Designing a minibinder against a YdhG-like protein

The target is a YdhG-like domain-containing protein from Bacteroidota: MSRQEIDNFYLNLSEPNRGCMLSLRSILSNCHPDITQEWKYRLPFFYLKGKMFCYLWMDKKTTHPYIGFTDGGQMEHPSLIQGDRKRMKILLIDPNNDIPLNLLKKVLNEALALRS

The starting design is a helical minibinder of 65 residues: SEVDELREVLKGMNTKEKREYIKKLYEKLKKTGGGSAEFVEMLDFLLDYTDEEFEAVVRAVFEDQ

Predicted starting complex, target first:
């Protein structure tokens, strides 16, 4: 049901986005034992202990994957982009390159620390 | 459901009208303490988007196409 909808979101993506997004799904699902995958607003969300934590989507201009952080307004990492968003910030991921794991880990650790 | 009721209200509105309606609804619910926490969270989330993102999510959530 919602798991099938989540799976279909990823499987219906074209390459290179599909492989990149599946890797991000794995990393985000495993960054904390209390993360759950949820299907919200037709998007794959990651909740931490029942509270919205981040989500995956594609930037409309570049078509690149991004991670949206709901606590973005409290985060300072220079790679995060707010743009015209009031509170949330995004981390863009170029799907033609390897996922920058060290950068992603630092951003995720900042977001996780806000929830402790 | 609250989402189904909102879907019916939004029918026939353009994207700008939908954003204004959702903004007013969110502000009303915040002031009165109405609506479920999940519903208020959804409105808050939708209002944080850029115009392009808002249009895409509202279409997906409320127009089922």
């Amino acid at each position: 049901m919602s798991r099938q909808e989540i799976d279909n979101f990823y499987l219906n993506l074209s390459e290179p986005n599909r492989g990149c997004m599946l890797s991000l799904r794995s990393i985000l699902s495993n960054c904390h034992p209390d993360i759950t995958q949820e299907w919200k607003y037709r998007l794959p969300f990651f909740y931490l202990k029942g509270k919205m934590f981040c989500y995956l989507w594609m930037d409309k201009k570049t078509t690149h994957p991004y991670i949206g952080f709901t606590d973005g307004g409290q985060m300072e990492h220079p790679s995060l982009i707010q743009g015209d968003r009031k509170r949330m910030k995004i981390l863009l991921i170029d799907p033609n390159n390897d996922i920058p794991l060290n950068l992603l880990k630092k951003v995720l650790n900042e977001a996780l620390a806000l929830r402790s | 459901s609250e989402v189904d009721e909102l879907r019916e209200v939004l029918k026939g509105m353009n994207t700008k009208e939908k954003r204004e309606y959702i903004k007013k609804l969110y502000e009303k619910l915040k002031k009165t303490g109405g609506g479920s926490a999940e519903f208020v969270e959804m409105l808050d989330f939708l209002l944080d988007y850029t115009d392009e993102e808002f249009e895409a999510v509202v279409r997906a959530v409320f127009e089922d196409q």

The site combines a hydrophobic patch on the target's strands (L43, F45, Y55 and W57) with loops bearing Y41, R42 and the basic run R85, K86 and R87. The binder meets it with helices 3 and 4 and the loop between them. All structures and effects described here are computational estimates, not measurements. Each mutant is made from, and compared with, the best design so far, called the working design. Edits always refer to binder residues.

The first mutant is E53A/V61I. Binder E53 rests on target W57, hydrogen-bonds to Y66 and forms a salt bridge with R85, while binder V61 touches target Y41. Predicted affinity decreases. I61 still reaches Y41, but A53 has no stable partner, and several binder neighbors lose contact with target W57. Removing the glutamate is the likelier cause.

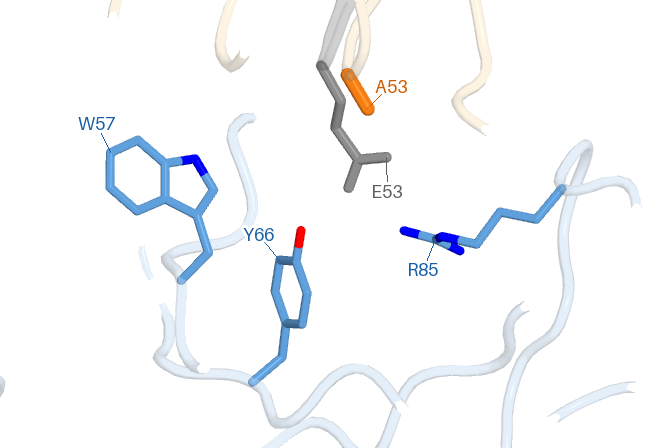
E53A beside target W57, Y66 and R85, with the old side chain gray, the new one orange and target residues blue. Here and below, any dashes link polar atoms that lie close in one sampled model; the description keeps to bonds found in a majority of the models.

E41R/V57R replaces a glutamate lying against target M52 and a valine lying against target W57. The predicted effect is strongly positive, and this mutant becomes the working design. Binder R41 only grazes target Y41, whereas R57 lies along target Y41, L43 and W57 and hydrogen-bonds to the backbone of Y41 and R42. Arginine's long stem and polar tip probably suit this mixed surface, although neither edit is tested alone.

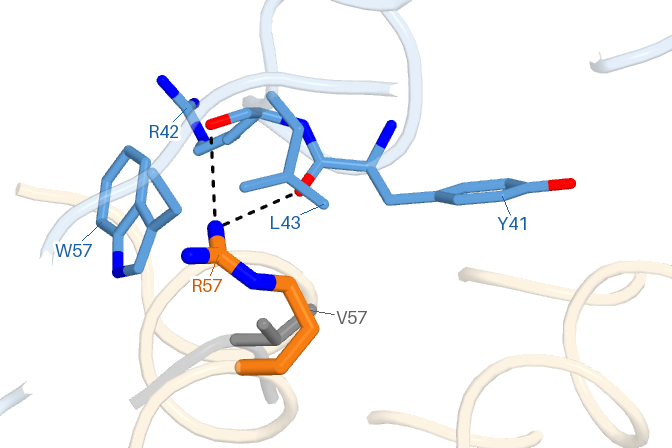
V57R with target Y41, R42, L43 and W57.

In F45N/L47V, the original phenylalanine nestles among target Y41, L43, F45, Y55 and M88, and the leucine just brushes target K86. The mutant is a far poorer predicted binder, with no reliable bound arrangement. A small, polar asparagine presumably cannot fill the hydrophobic center of the site.

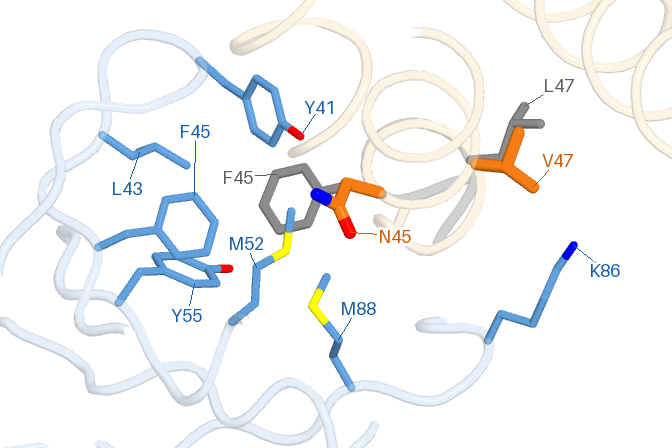
F45N/L47V laid onto the working design's pose, with target Y41, L43, F45, M52, Y55, K86 and M88.

M42I/R57Y alters a methionine touching target Y41 and the arginine that spans target Y41, L43 and W57. The pair is computed to be highly unfavorable, and the binder cannot be placed with confidence. A rigid tyrosine may be unable to reproduce the arginine's bonds to the target backbone.

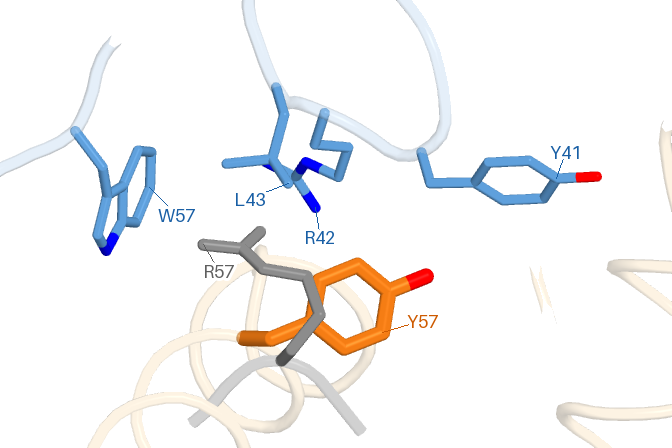
R57Y with target Y41, R42, L43 and W57.

M42W/D48Y changes the same methionine along with an aspartate that hydrogen-bonds to the backbone of target K86, R87 and M88 and pairs with the charge of R87. Predicted affinity decreases sharply, and no dependable complex emerges. A compact carboxylate suits a basic loop offering backbone amides, so tyrosine probably fits badly, and tryptophan may add crowding.

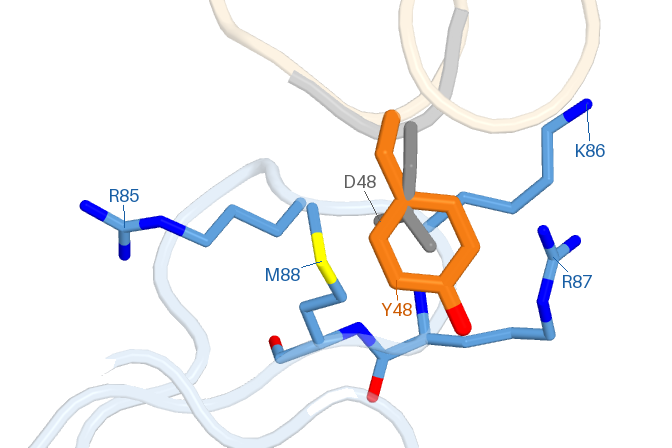
D48Y laid onto the working design's pose, with target R85, K86, R87 and M88.

In D44R/T50D, the old aspartate forms a salt bridge with target R87, and the threonine sits against target D84 and R85. The predicted effect is strongly negative, leaving the binding mode uncertain. Repulsion is plausible at both positions, since arginine is placed near target R87 and aspartate near target D84.

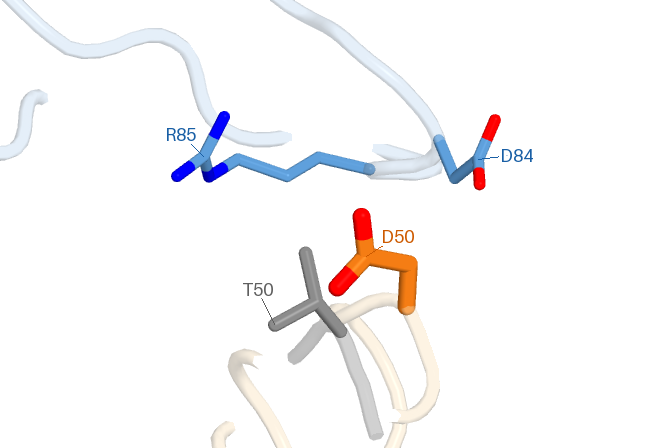
T50D with target D84 and R85.

M42L/E53Q makes conservative edits to the methionine on target Y41 and the glutamate linking target Y66 and R85. It is predicted to be severely deleterious and yields no trustworthy pose. Glutamine can hydrogen-bond but cannot form a salt bridge, so charge may matter at position 53, though the leucine could also contribute.

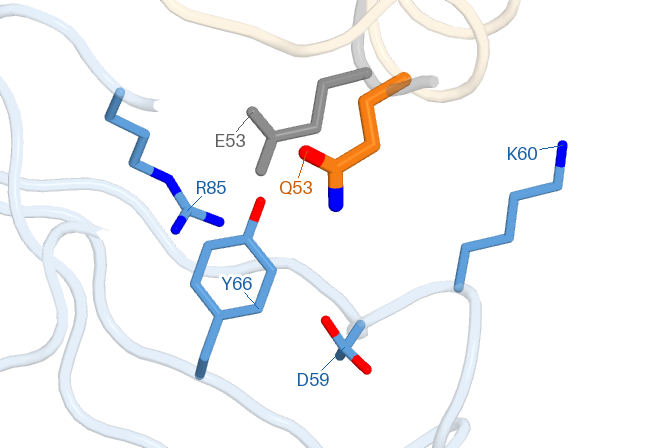
E53Q with target D59, K60, Y66 and R85.

D48I/E53L puts hydrophobic residues in place of the acids that engage the target's K86 to M88 backbone and its Y66 and R85. Predicted affinity falls steeply, and no convincing placement is found. Neither new side chain offers charge or hydrogen bonds, which the basic loop appears to need.

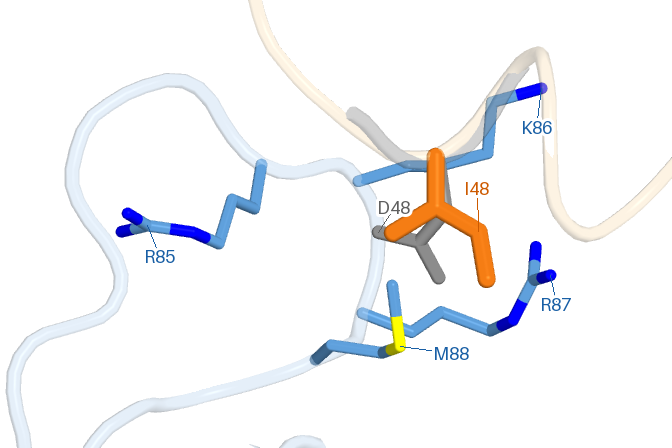
D48I laid onto the working design's pose, with target R85, K86, R87 and M88.

Y49F/V61A trims a tyrosine that hydrogen-bonds to target Y55 and touches M88, and the valine on target Y41. The result is a much poorer predicted binder. F49 only skims target L43 and Y55, A61 still meets target Y41, and binder D48 loses its salt bridge to target R87. The pair of edits may let the binder shift against the basic loop.

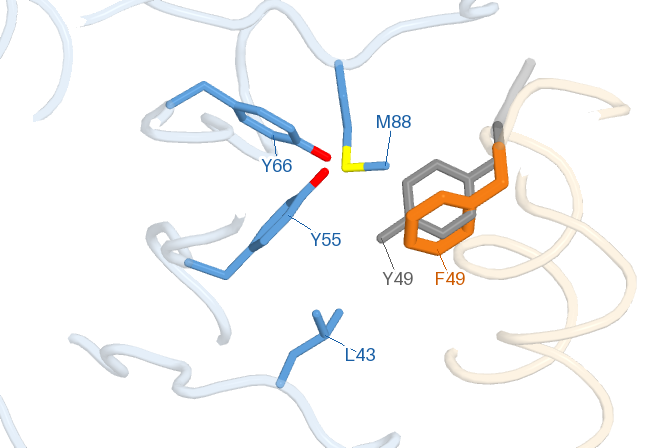
Y49F with target L43, Y55, Y66 and M88.

R41Y/V61Y edits two neighbors of target Y41, an arginine in glancing contact and a valine resting against it. The combination is computed to be very unfavorable. With no reliable structure the cause is unclear, though a tyrosine ring may be too bulky at position 61.

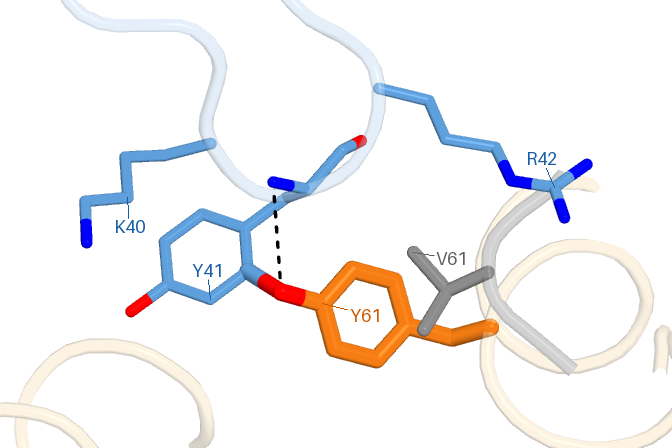
V61Y with target K40, Y41 and R42.

R41E/D44E restores glutamate where arginine grazes target Y41 and lengthens the acid paired with target R87. Predicted affinity decreases greatly. Binder E41 now contacts target Y47 and M52, and E44 keeps the salt bridge, but binder Y49 loses target Y55 and M88. These mixed changes do not readily explain so large a drop, which cautions against crediting the earlier gain to R57 alone.

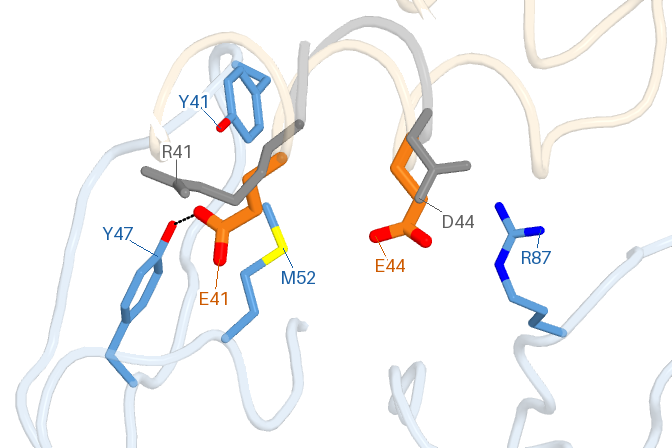
R41E/D44E with target Y41, Y47, M52 and R87.

D44S/R57I replaces the salt-bridge partner of target R87 and the arginine bonded to the backbone of target Y41 and R42. The predicted effect is large and negative. S44 hydrogen-bonds to target R87, and I57 touches target L43 and W57 but reaches neither Y41 nor R42. The remaining contacts apparently cannot make up for the lost charge pair and backbone bonds.

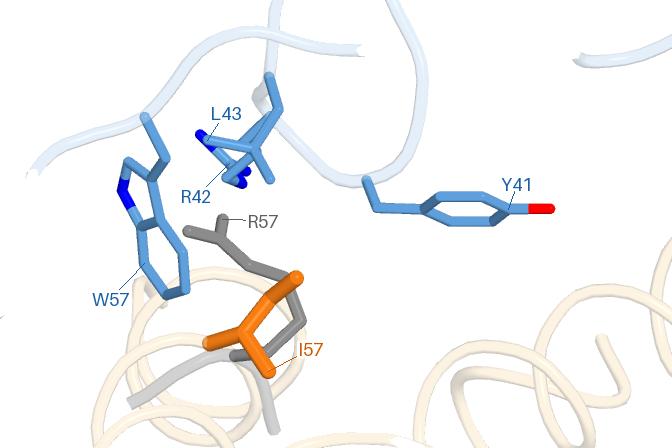
R57I with target Y41, R42, L43 and W57.

D44Q/R57F exchanges those same partners of target R87 and the Y41 loop for an amide and an aromatic ring. It is predicted to be strongly deleterious, with no well-defined complex. Glutamine lacks the charge and phenylalanine the hydrogen-bond donors, and either loss could be responsible.

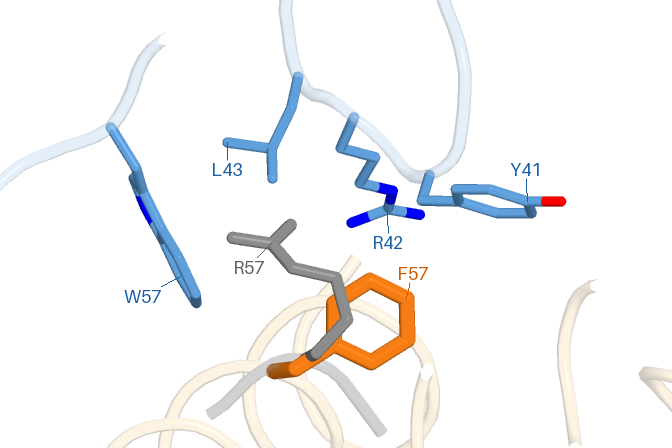
R57F with target Y41, R42, L43 and W57.

D48Y/Y49F alters the aspartate bonded to the target's K86 to M88 backbone and the adjacent tyrosine bonded to target Y55. The pair is computed to be highly unfavorable, and its position on the target is uncertain. Every mutant lacking D48 has fared this way, which points to the missing carboxylate, although F49 may share the blame.

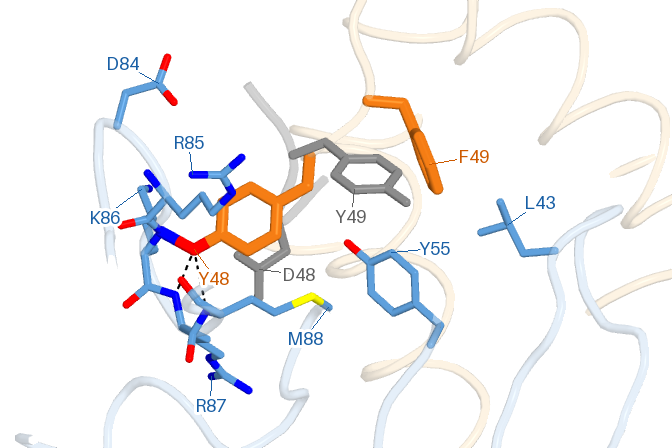
D48Y/Y49F with target L43, Y55, D84, R85, K86, R87 and M88.

M42L/R57I changes two residues that both lie against target Y41. This mutant is a far poorer predicted binder. L42 preserves that contact, but I57 scarcely reaches target W57, and binder F45 parts from target Y41. As binder D44 is retained here, the result strengthens the inference that isoleucine is a poor substitute at position 57.

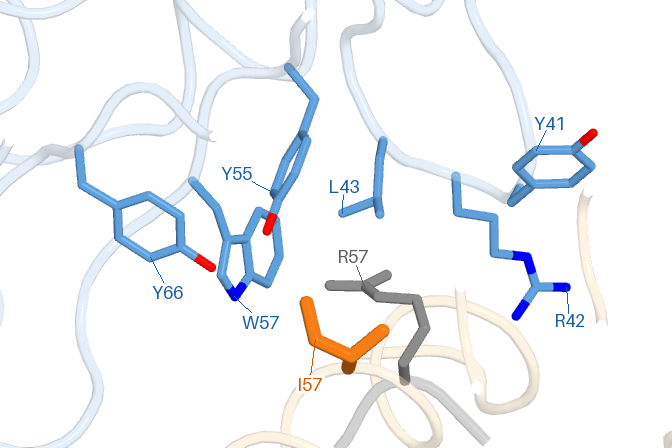
R57I with target Y41, R42, L43, Y55, W57 and Y66.

Y49L/V61I replaces the tyrosine that contacts target Y55 and M88, and enlarges the valine on target Y41. Predicted affinity increases, and both edits join the working design. L49 only brushes target Y55, W57, R85 and M88, I61 stays on target Y41, and binder E53 and A56 now rest on target W57. Leucine may let helix 4 settle more closely, or isoleucine may bring a benefit that E53A masked earlier.

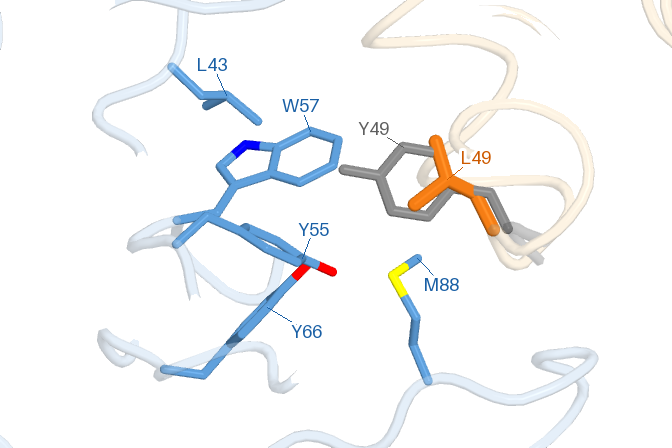
Y49L with target L43, Y55, W57, Y66 and M88.

The best design overall carries E41R/Y49L/V57R/V61I and is a far better predicted binder than the start, with a confidently modelled interface. Its sequence is: SEVDELREVLKGMNTKEKREYIKKLYEKLKKTGGGSAEFVRMLDFLLDLTDEEFEARVRAIFEDQ

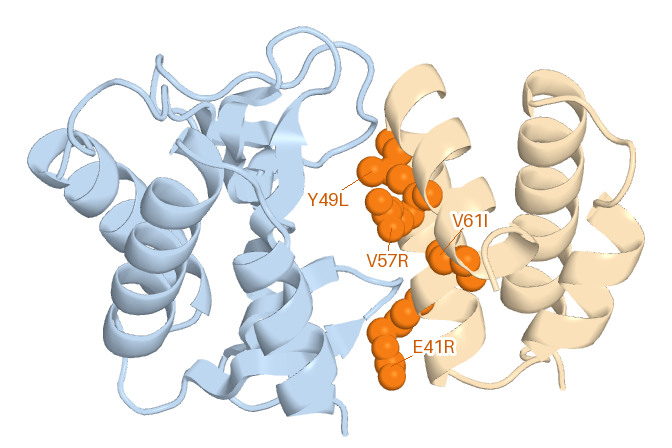
The final complex, with the target pale blue, the binder pale orange and the side chains that differ from the start as orange spheres.

Against this target, the predictions favor a hydrophobic center flanked by matched charges. Binder F45 fills the patch formed by target Y41, F45, Y55 and M88. Acids face the basic loop, with binder D48 holding its backbone, D44 and D48 pairing with target R87, and E53 linking target Y66 and R85. Arginine at binder position 57 lies across target L43 and W57 and bonds to the backbone of Y41, and it is favored together with arginine at binder position 41, whose role the contacts leave unexplained. Medium-sized hydrophobic residues complete the interface, with binder M42 and I61 on target Y41 and L49 in light contact nearby.

Because the edits all come in pairs, preferences at single positions remain inferences. With that caution, the predictions argue against removing the acids, putting a small polar residue at position 45, placing like charges beside target R87 or D84, using aromatic or branched hydrophobic side chains at position 57, and adding bulky rings at positions 42 or 61.